The target is a bacterial GAF domain-containing protein, possibly just one domain of it: MQQDTQDTQVRRGAIGPWLQGFIADHGGIAGTVHVVEGGALALAAAVNIPEKVQEITRTVPRGKGMAGLAWERGVPVQTCNLQTDTSGDVRPGARAVSAQAAVALPVRDASANVRAVVGIAFAGERELGREELARLAERAATLPA

The starting design is a 63-residue minibinder: PLTEEEMDRLFDRLIAEPRLTRREAERRIRAAGADPEQRRRLLRMWEGAAFARRFYADPEALQ

Computed backbone of the complex, before any changes:
């Protein structure tokens, strides 16, 4: 338990294995970790996402897509509460639901700034209640620094 | 059963159609000759790609 958060020298190298465990523990099928670097989110790890798709997600602006919104808002963003009226794919508070649930989870540093965003997708039509989102957020907070 | 090259090409074709439903993707995977294990892998990879594309919404389509 404590060993998971104590070694700051295990940075990007530990993120991949951490993400694999995170996805498996919560029944996900795919996931990402993006780290805040400068003014953008940079892809640091991916599970079950093809490299060519990873390419288009390498750098994510603040406020764009689920990941950028989670960074901007500092709170979890899931498919059913994506926001859009002009952006198309983002609708806050709405159940989108044609298929798979997905969640973007911001992770904060000791100063409460968002330092990373963890994404997780699920296989089916799955609504994530507030309790499940809170548990996911708690586990996401263990992301190695 | 498919080779790894055939699986990769099929996957590329599936993700090139952003409106393909899961059911249609599964049917194409089966029709291509993927065995049951290959079908599971391809479908899960396709689902991951679909998630990732929506996760970062195509900004050009939305600008």
């Amino acid at each position: 338990m404590q060993q998971d958060t104590q070694d700051t020298q295990v940075r990007r190298g530990a993120i991949g294995p951490w993400l694999q465990g995170f996805i498996a523990d919560h029944g996900g099928i795919a996931g990402t970790v993006h780290v805040v670097e400068g003014g953008a989110l940079a892809l640091a790890a991916a599970v079950n996402i093809p490299e060519k798709v990873q390419e288009i997600t390498r750098t994510v602006p603040r406020g764009k897509g689920m990941a950028g919104l989670a960074w901007e808002r500092g709170v979890p963003v899931q498919t059913c509460n994506l926001q859009t009226d002009t952006s198309g794919d983002v609708r806050p508070g709405a159940r989108a639901v044609s298929a798979q649930a997905a969640v973007a989870l911001p992770v904060r540093d000791a100063s409460a700034n968002v330092r990373a965003v963890v994404g997780i997708a699920f296989a089916g039509e799955r609504e994530l209640g507030r309790e499940e989102l809170a548990r996911l957020a708690e586990r996401a907070a263990t992301l190695p620094a | 059963p498919l080779t790894e090259e055939e699986m990769d090409r099929l996957f590329d074709r599936l993700i090139a159609e952003p409106r393909l439903t899961r059911r249609e993707a599964e049917r194409r995977i089966r029709a291509a000759g993927a065995d049951p294990e290959q079908r599971r892998r391809l479908l899960r990879m396709w689902e991951g790609a679909a998630f990732a594309r929506r996760f970062y919404a195509d900004p050009e389509a939305l600008q």

The site combines a largely nonpolar patch of the target's strands (I29 to T32, A102, A104, G119 to A121) with the surrounding loops and helices, including N48 to T57, M66, A67 and Q100. The binder's third helix supplies most of the contacts: F51 and F55 lie against the strands, and Y56 reaches target T57 and V60. From its first helix, F11 touches target P50 and D12 forms a salt bridge with target K52. All structures and binding effects here are computed, and none has been checked by experiment.

The first candidate, L62Q, is predicted to leave binding about the same. Position 62 is in a loop at the binder's tail, where neither leucine nor glutamine keeps up a contact with the target, so the change in polarity probably has little to act on. The starting design stays.

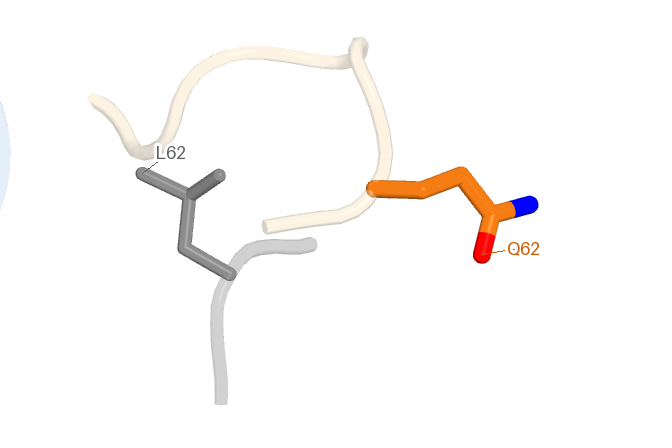
L62Q, with the old binder laid onto the new pose and no target residue near enough to draw; close-ups show the old side chain in gray, the new one in orange and target residues in blue. Throughout, dashed lines are the polar contacts of just the one model drawn; the text goes by what most predictions agree on, which may be fewer bonds.

E47D, in the third helix, is predicted to improve binding. The glutamate touches target I29 and hydrogen-bonds to target Q100 through its own backbone. Aspartate keeps the I29 contact and bonds to Q100 with its side chain. The charge is unchanged, so the shorter reach may simply suit this spot better. This becomes the best design so far.

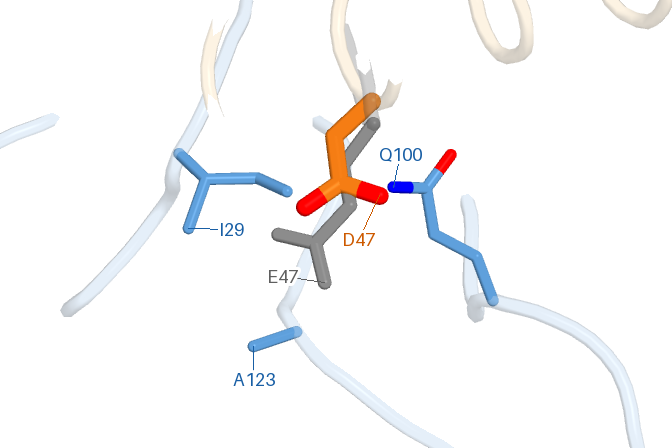
E47D beside target I29, Q100 and A123.

With R44H, predicted binding hardly changes. Both arginine and histidine rest against target N48 and hydrogen-bond to it through backbone and side chain, so the ring seems an adequate substitute. Elsewhere, binder A49 picks up target P50 while binder F51 loses target G119. R44 is retained.

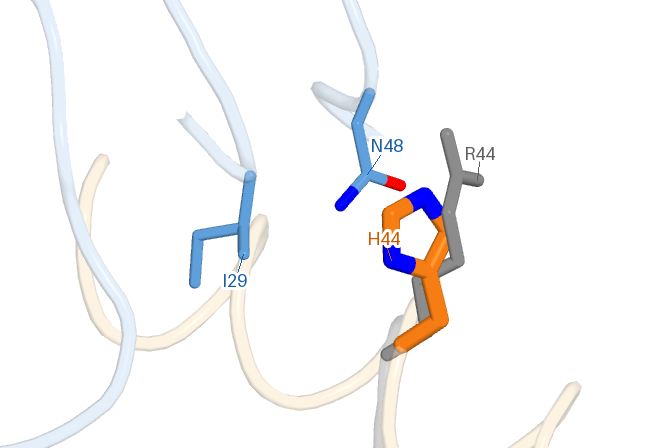
R44H with target I29 and N48.

D47L is predicted to impair binding. Leucine still touches target I29, but its side chain cannot hydrogen-bond, and the link to target Q100 reverts to the binder's backbone. Binder R44 also loses its backbone bond to target N48. New bonds from binder R22 and R54 apparently do not compensate, which suggests that a short polar group fits here better than a hydrocarbon. D47 stays.

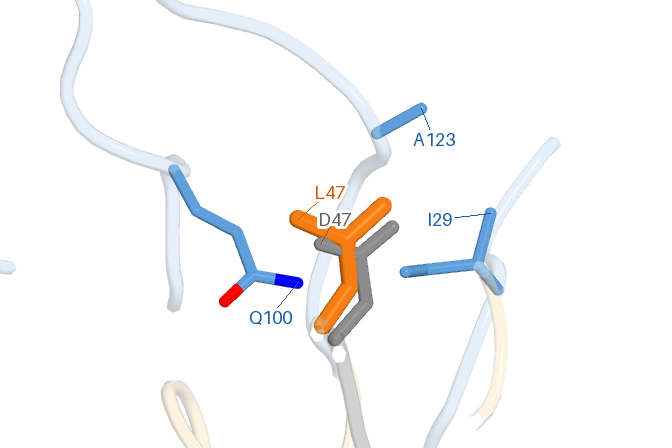
D47L near target I29, Q100 and A123.

For F55M, the prediction is improved binding. The phenylalanine, in the third helix, covers target M66, A67, A102, V103, A104 and G119, and shares a backbone hydrogen bond with M66. Methionine covers less, keeping M66, A67 and A104, but its backbone now bonds to A67 as well. A flexible nonpolar chain may let the two backbones settle together more easily than a rigid ring does. Binder M45 also gains target P50, although R44 loses its backbone bond to target N48. The best design so far is now E47D/F55M.

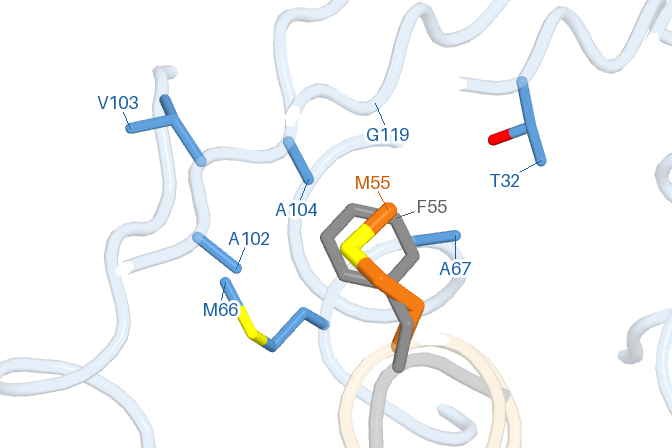
F55M among target T32, M66, A67, A102, V103, A104 and G119.

G48S is predicted to impair binding severely. This third-helix glycine only grazes target N48, I49 and P50. Serine adds a hydrogen bond to the N48 backbone and a contact with P50, but binder F51 loses target A30 and G31, and binder M55 loses target A67. The likely explanation is that even a small side chain props the helix away from the surface. The glycine is kept.

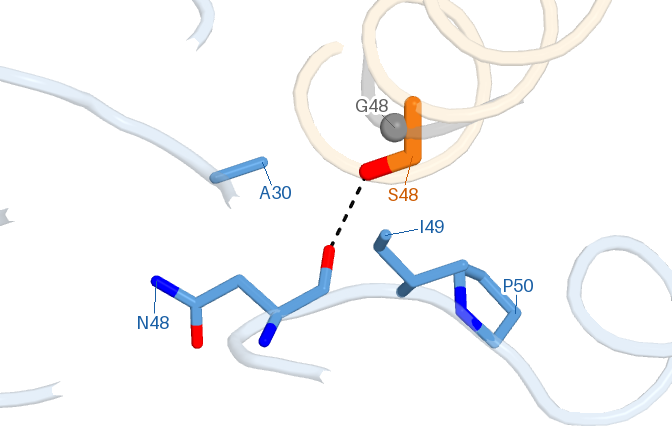
G48S against target A30, N48, I49 and P50.

F51W also brings a large predicted loss of binding. The phenylalanine fills a pocket lined by target A30, G31, I49, A102, G119, I120 and A121. Tryptophan keeps most of these and adds T32, but loses G119, while binder D47 comes off target I29 and M55 off target A67. The larger ring probably fits only by disturbing its neighbors, and F51 remains.

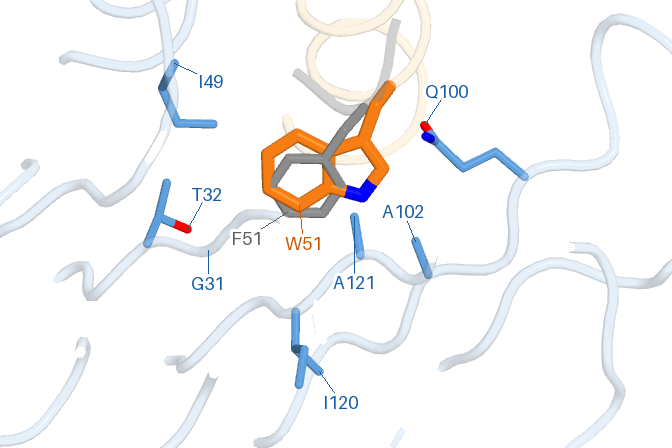
F51W surrounded by target G31, T32, I49, Q100, A102, I120 and A121.

A57G is predicted to impair binding. The alanine, in the loop just after the binder's third helix, brushes target K64 and G65, and glycine brushes only G65. Binder Y56 gains a hydrogen bond to target H34, and D47 loses target I29. These small changes explain little, though glycine's extra flexibility could loosen the end of the helix. The swap is dropped.

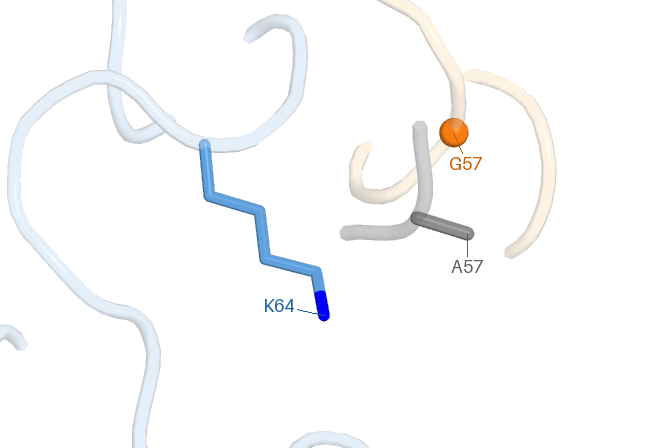
A57G next to target K64.

A57I makes no real difference to predicted binding. Isoleucine trades the faint contacts with target K64 and G65 for an equally faint one with target I56, so the added bulk seems to find little to grip. The bond from binder Y56 to target H34 appears here too, without evident benefit. A57 stays.

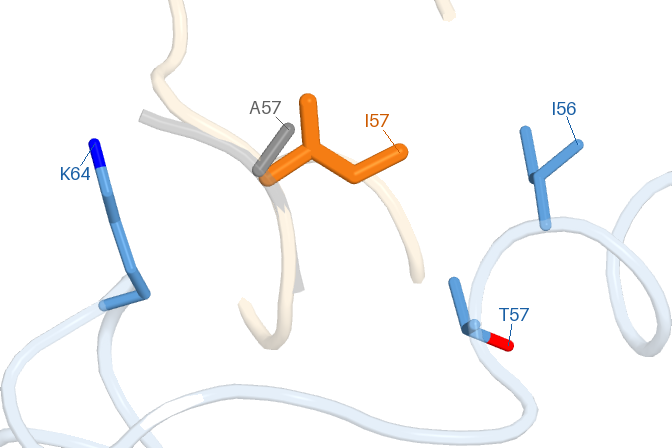
A57I with target I56, T57 and K64.

R44Q is predicted to be neutral for binding. In the best design so far, the arginine just leans on target N48, and glutamine replaces that contact with a hydrogen bond to the same residue. Together with the histidine result, this suggests that the position accepts various polar side chains and needs no positive charge. R44 carries on.

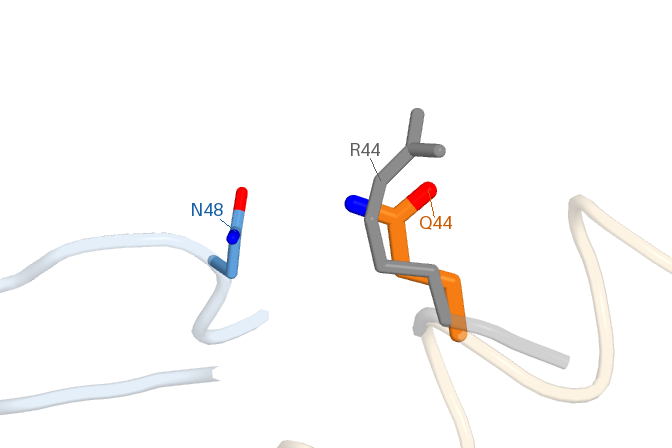
R44Q alongside target N48.

R53F is predicted to improve binding greatly. This third-helix arginine has no lasting contact with the target, whereas phenylalanine lies across V53, I56 and T57 on a target helix. Their branched side chains offer nonpolar surface, and burying it under a ring is the likely source of the gain. Binder A52 also gains target I49 and M55 gains target G119, while Y56 gives up target T32 and H34. E47D/R53F/F55M becomes the best design so far.

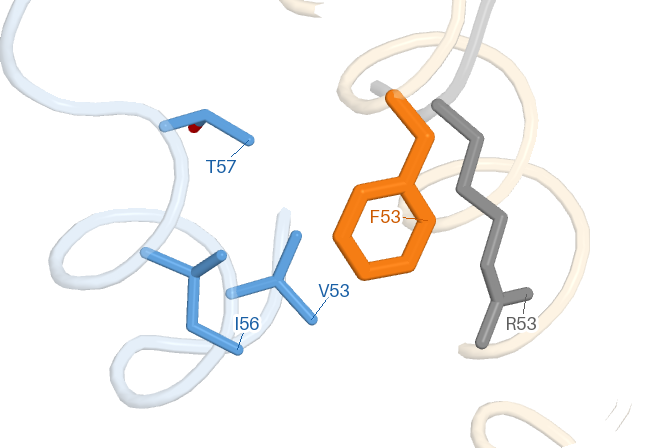
R53F with target V53, I56 and T57.

With D47R, binding is predicted to be badly impaired. By this stage the aspartate's only steady partner is target I29. Arginine keeps it, and adds hydrogen bonds from its backbone to target Q100 and from its side chain to the backbone of target A123. The contacts therefore do not account for the loss, though the greater length or reversed charge may be responsible. D47 is retained.

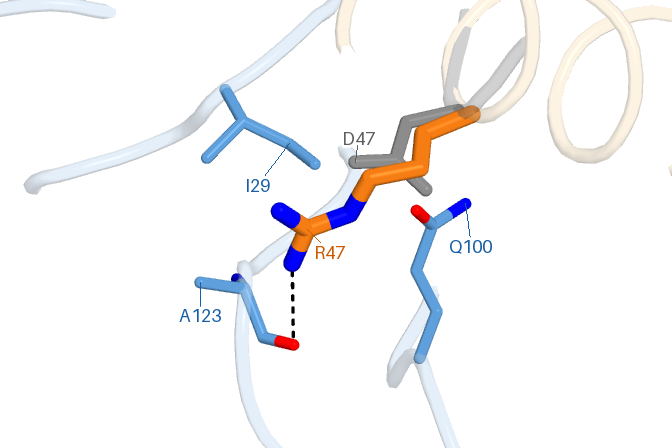
D47R beside target I29, Q100 and A123.

M55K leads to a steep predicted drop in binding. Methionine sits against target A67, A104 and G119. Lysine loses all of these, along with the backbone bond to A67, and hydrogen-bonds to the backbone of target Q100 as the binder's pose shifts. The side chains are similar in length, so the probable trouble is bringing a charge to a nonpolar recess. M55 stays.

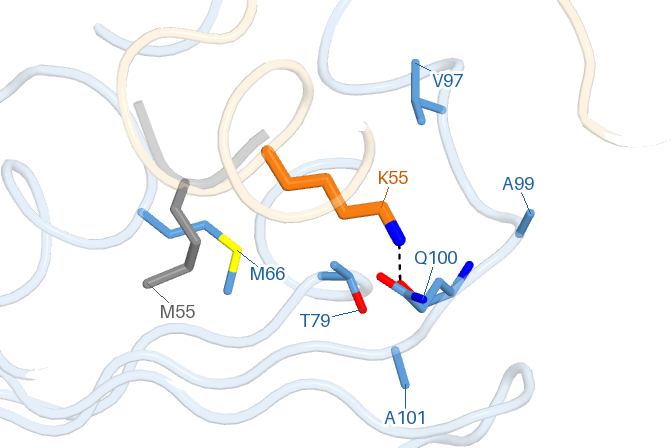
M55K, with the old binder laid onto the new pose, near target M66, T79, V97, A99, Q100 and A101.

F53A is predicted to impair binding sharply. Alanine cannot maintain the ring's contacts with target V53, I56 and T57. The pose moves, and binder A49, A52 and M55 lose target V53, I49 and G119 respectively. Gains elsewhere, including a salt bridge from binder D8 to target K52, do not offset this. The ring, which is kept, appears to help seat the whole helix.

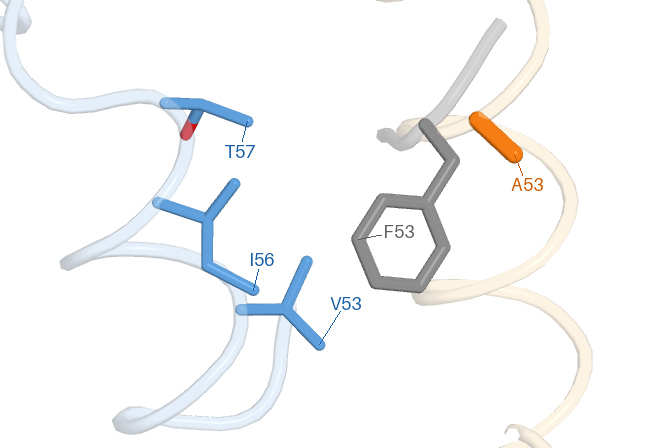
F53A opposite target V53, I56 and T57.

For G48A, the predicted impairment of binding is large. Glycine skims target A30, N48 and I49, while alanine presses its methyl group against I49, and the D8 salt bridge to target K52 appears again. No lost contact explains the result. Still, alanine normally favors a helix more than glycine does, and serine also fared poorly, so lack of room is the most plausible reading. G48 remains.

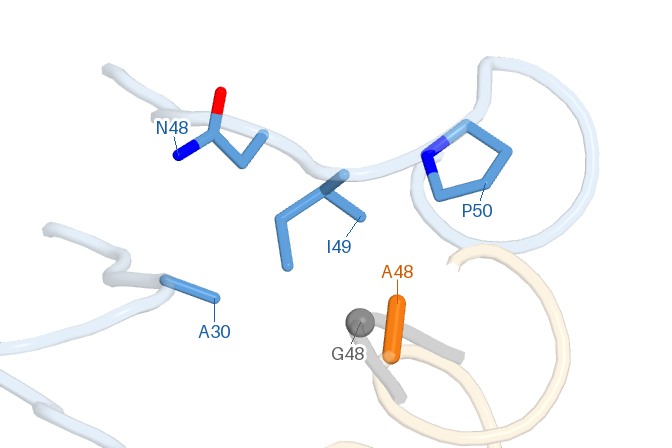
G48A against target A30, N48, I49 and P50.

F51Y is predicted to impair binding heavily. Tyrosine's hydroxyl hydrogen-bonds to target T32 and to the backbones of T32 and G119, but the ring loses target A30 and A102. Binder F53 also slips off target V53 and T57, and A52 off target I49. As with tryptophan, the pocket seems unable to take anything larger than phenylalanine without upsetting nearby packing. The swap is not kept.

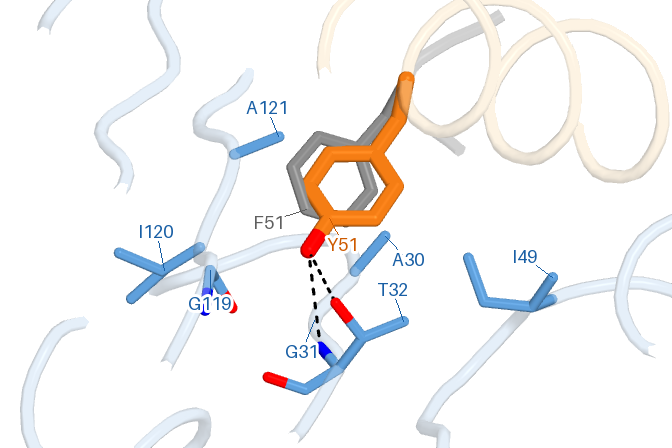
F51Y among target A30, G31, T32, I49, G119, I120 and A121.

Under F53V, predicted binding falls a long way. Valine is hydrophobic, yet it holds none of the phenylalanine's contacts with target V53, I56 and T57, and binder A49 and A52 again lose their partners. Taken with arginine and alanine, this suggests that the position needs both reach and a broad nonpolar face. F53 stays.

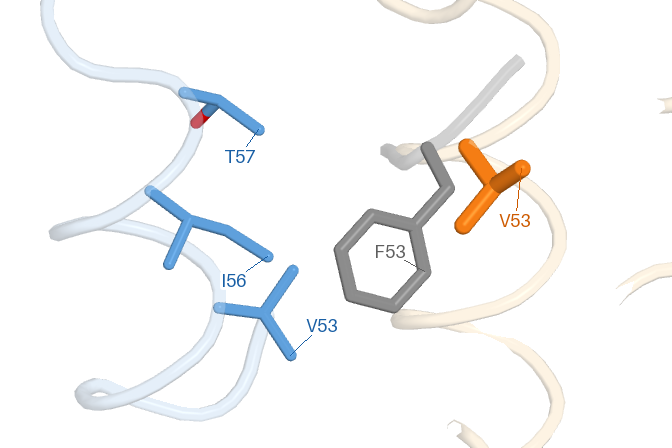
F53V facing target V53, I56 and T57.

R54Y is predicted to impair binding substantially. The arginine, in the third helix, hydrogen-bonds to target T79 and the Q100 backbone, and its own backbone bonds to that of target M66. Tyrosine exchanges all this for contact with target V97 and a bond to its backbone. The pose shifts, with binder F53 losing target V53 and T57 and M55 losing target G119. Arginine's long, flexible hydrogen-bond donor probably anchors this edge in a way the ring cannot, and it is retained.

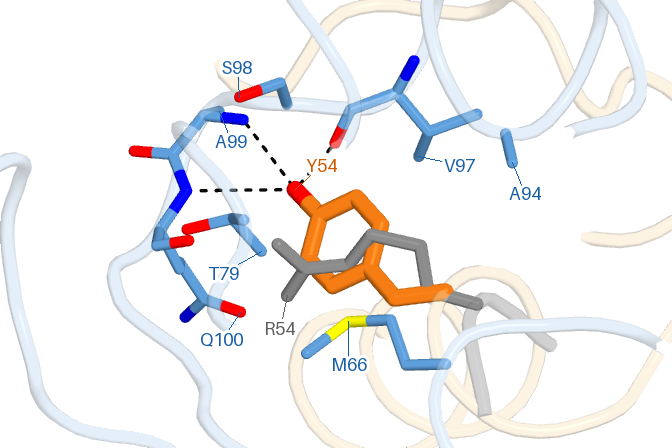
R54Y with target M66, T79, A94, V97, S98, A99 and Q100.

The best design overall is E47D/R53F/F55M, which has a confidently modeled interface and is predicted to bind far better than the start: PLTEEEMDRLFDRLIAEPRLTRREAERRIRAAGADPEQRRRLLRMWDGAAFAFRMYADPEALQ

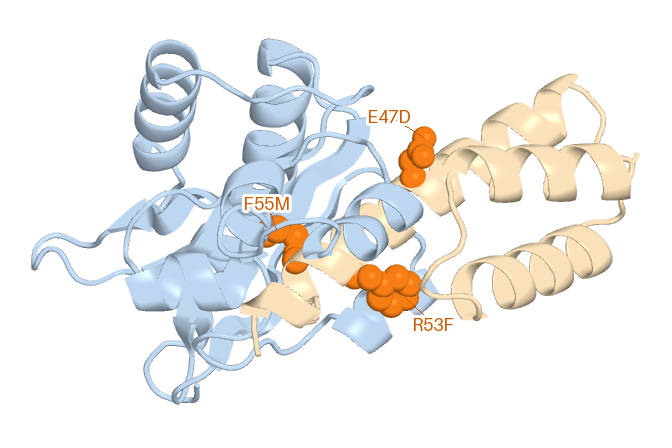
The final complex, with the target in pale blue, the binder in pale orange and the side chains that differ from the start as orange spheres.

Against this target, the predictions favor a closely seated helix with well-fitted nonpolar side chains. On the binder, that means phenylalanine at 51 in the pocket on the strands, phenylalanine at 53 across target V53, I56 and T57, and methionine at 55 against target A67, A104 and G119. Glycine at 48 appears to allow the close approach. At the edges, the preferred residues are a short aspartate at 47 beside target I29 and an arginine at 54 bonding to target T79 and Q100. Binder F11, D12 and Y56 also contact the target, but were never varied.

There is more freedom at 44 and 62, and 57 accepts isoleucine but not glycine. The models argue against a side chain at 48, a larger ring at 51, a small residue or arginine at 53, tyrosine at 54, lysine at 55, and leucine or arginine at 47. Extra hydrogen bonds are a poor guide on their own: G48S, F51Y and D47R all add them, and all are predicted to bind much more weakly.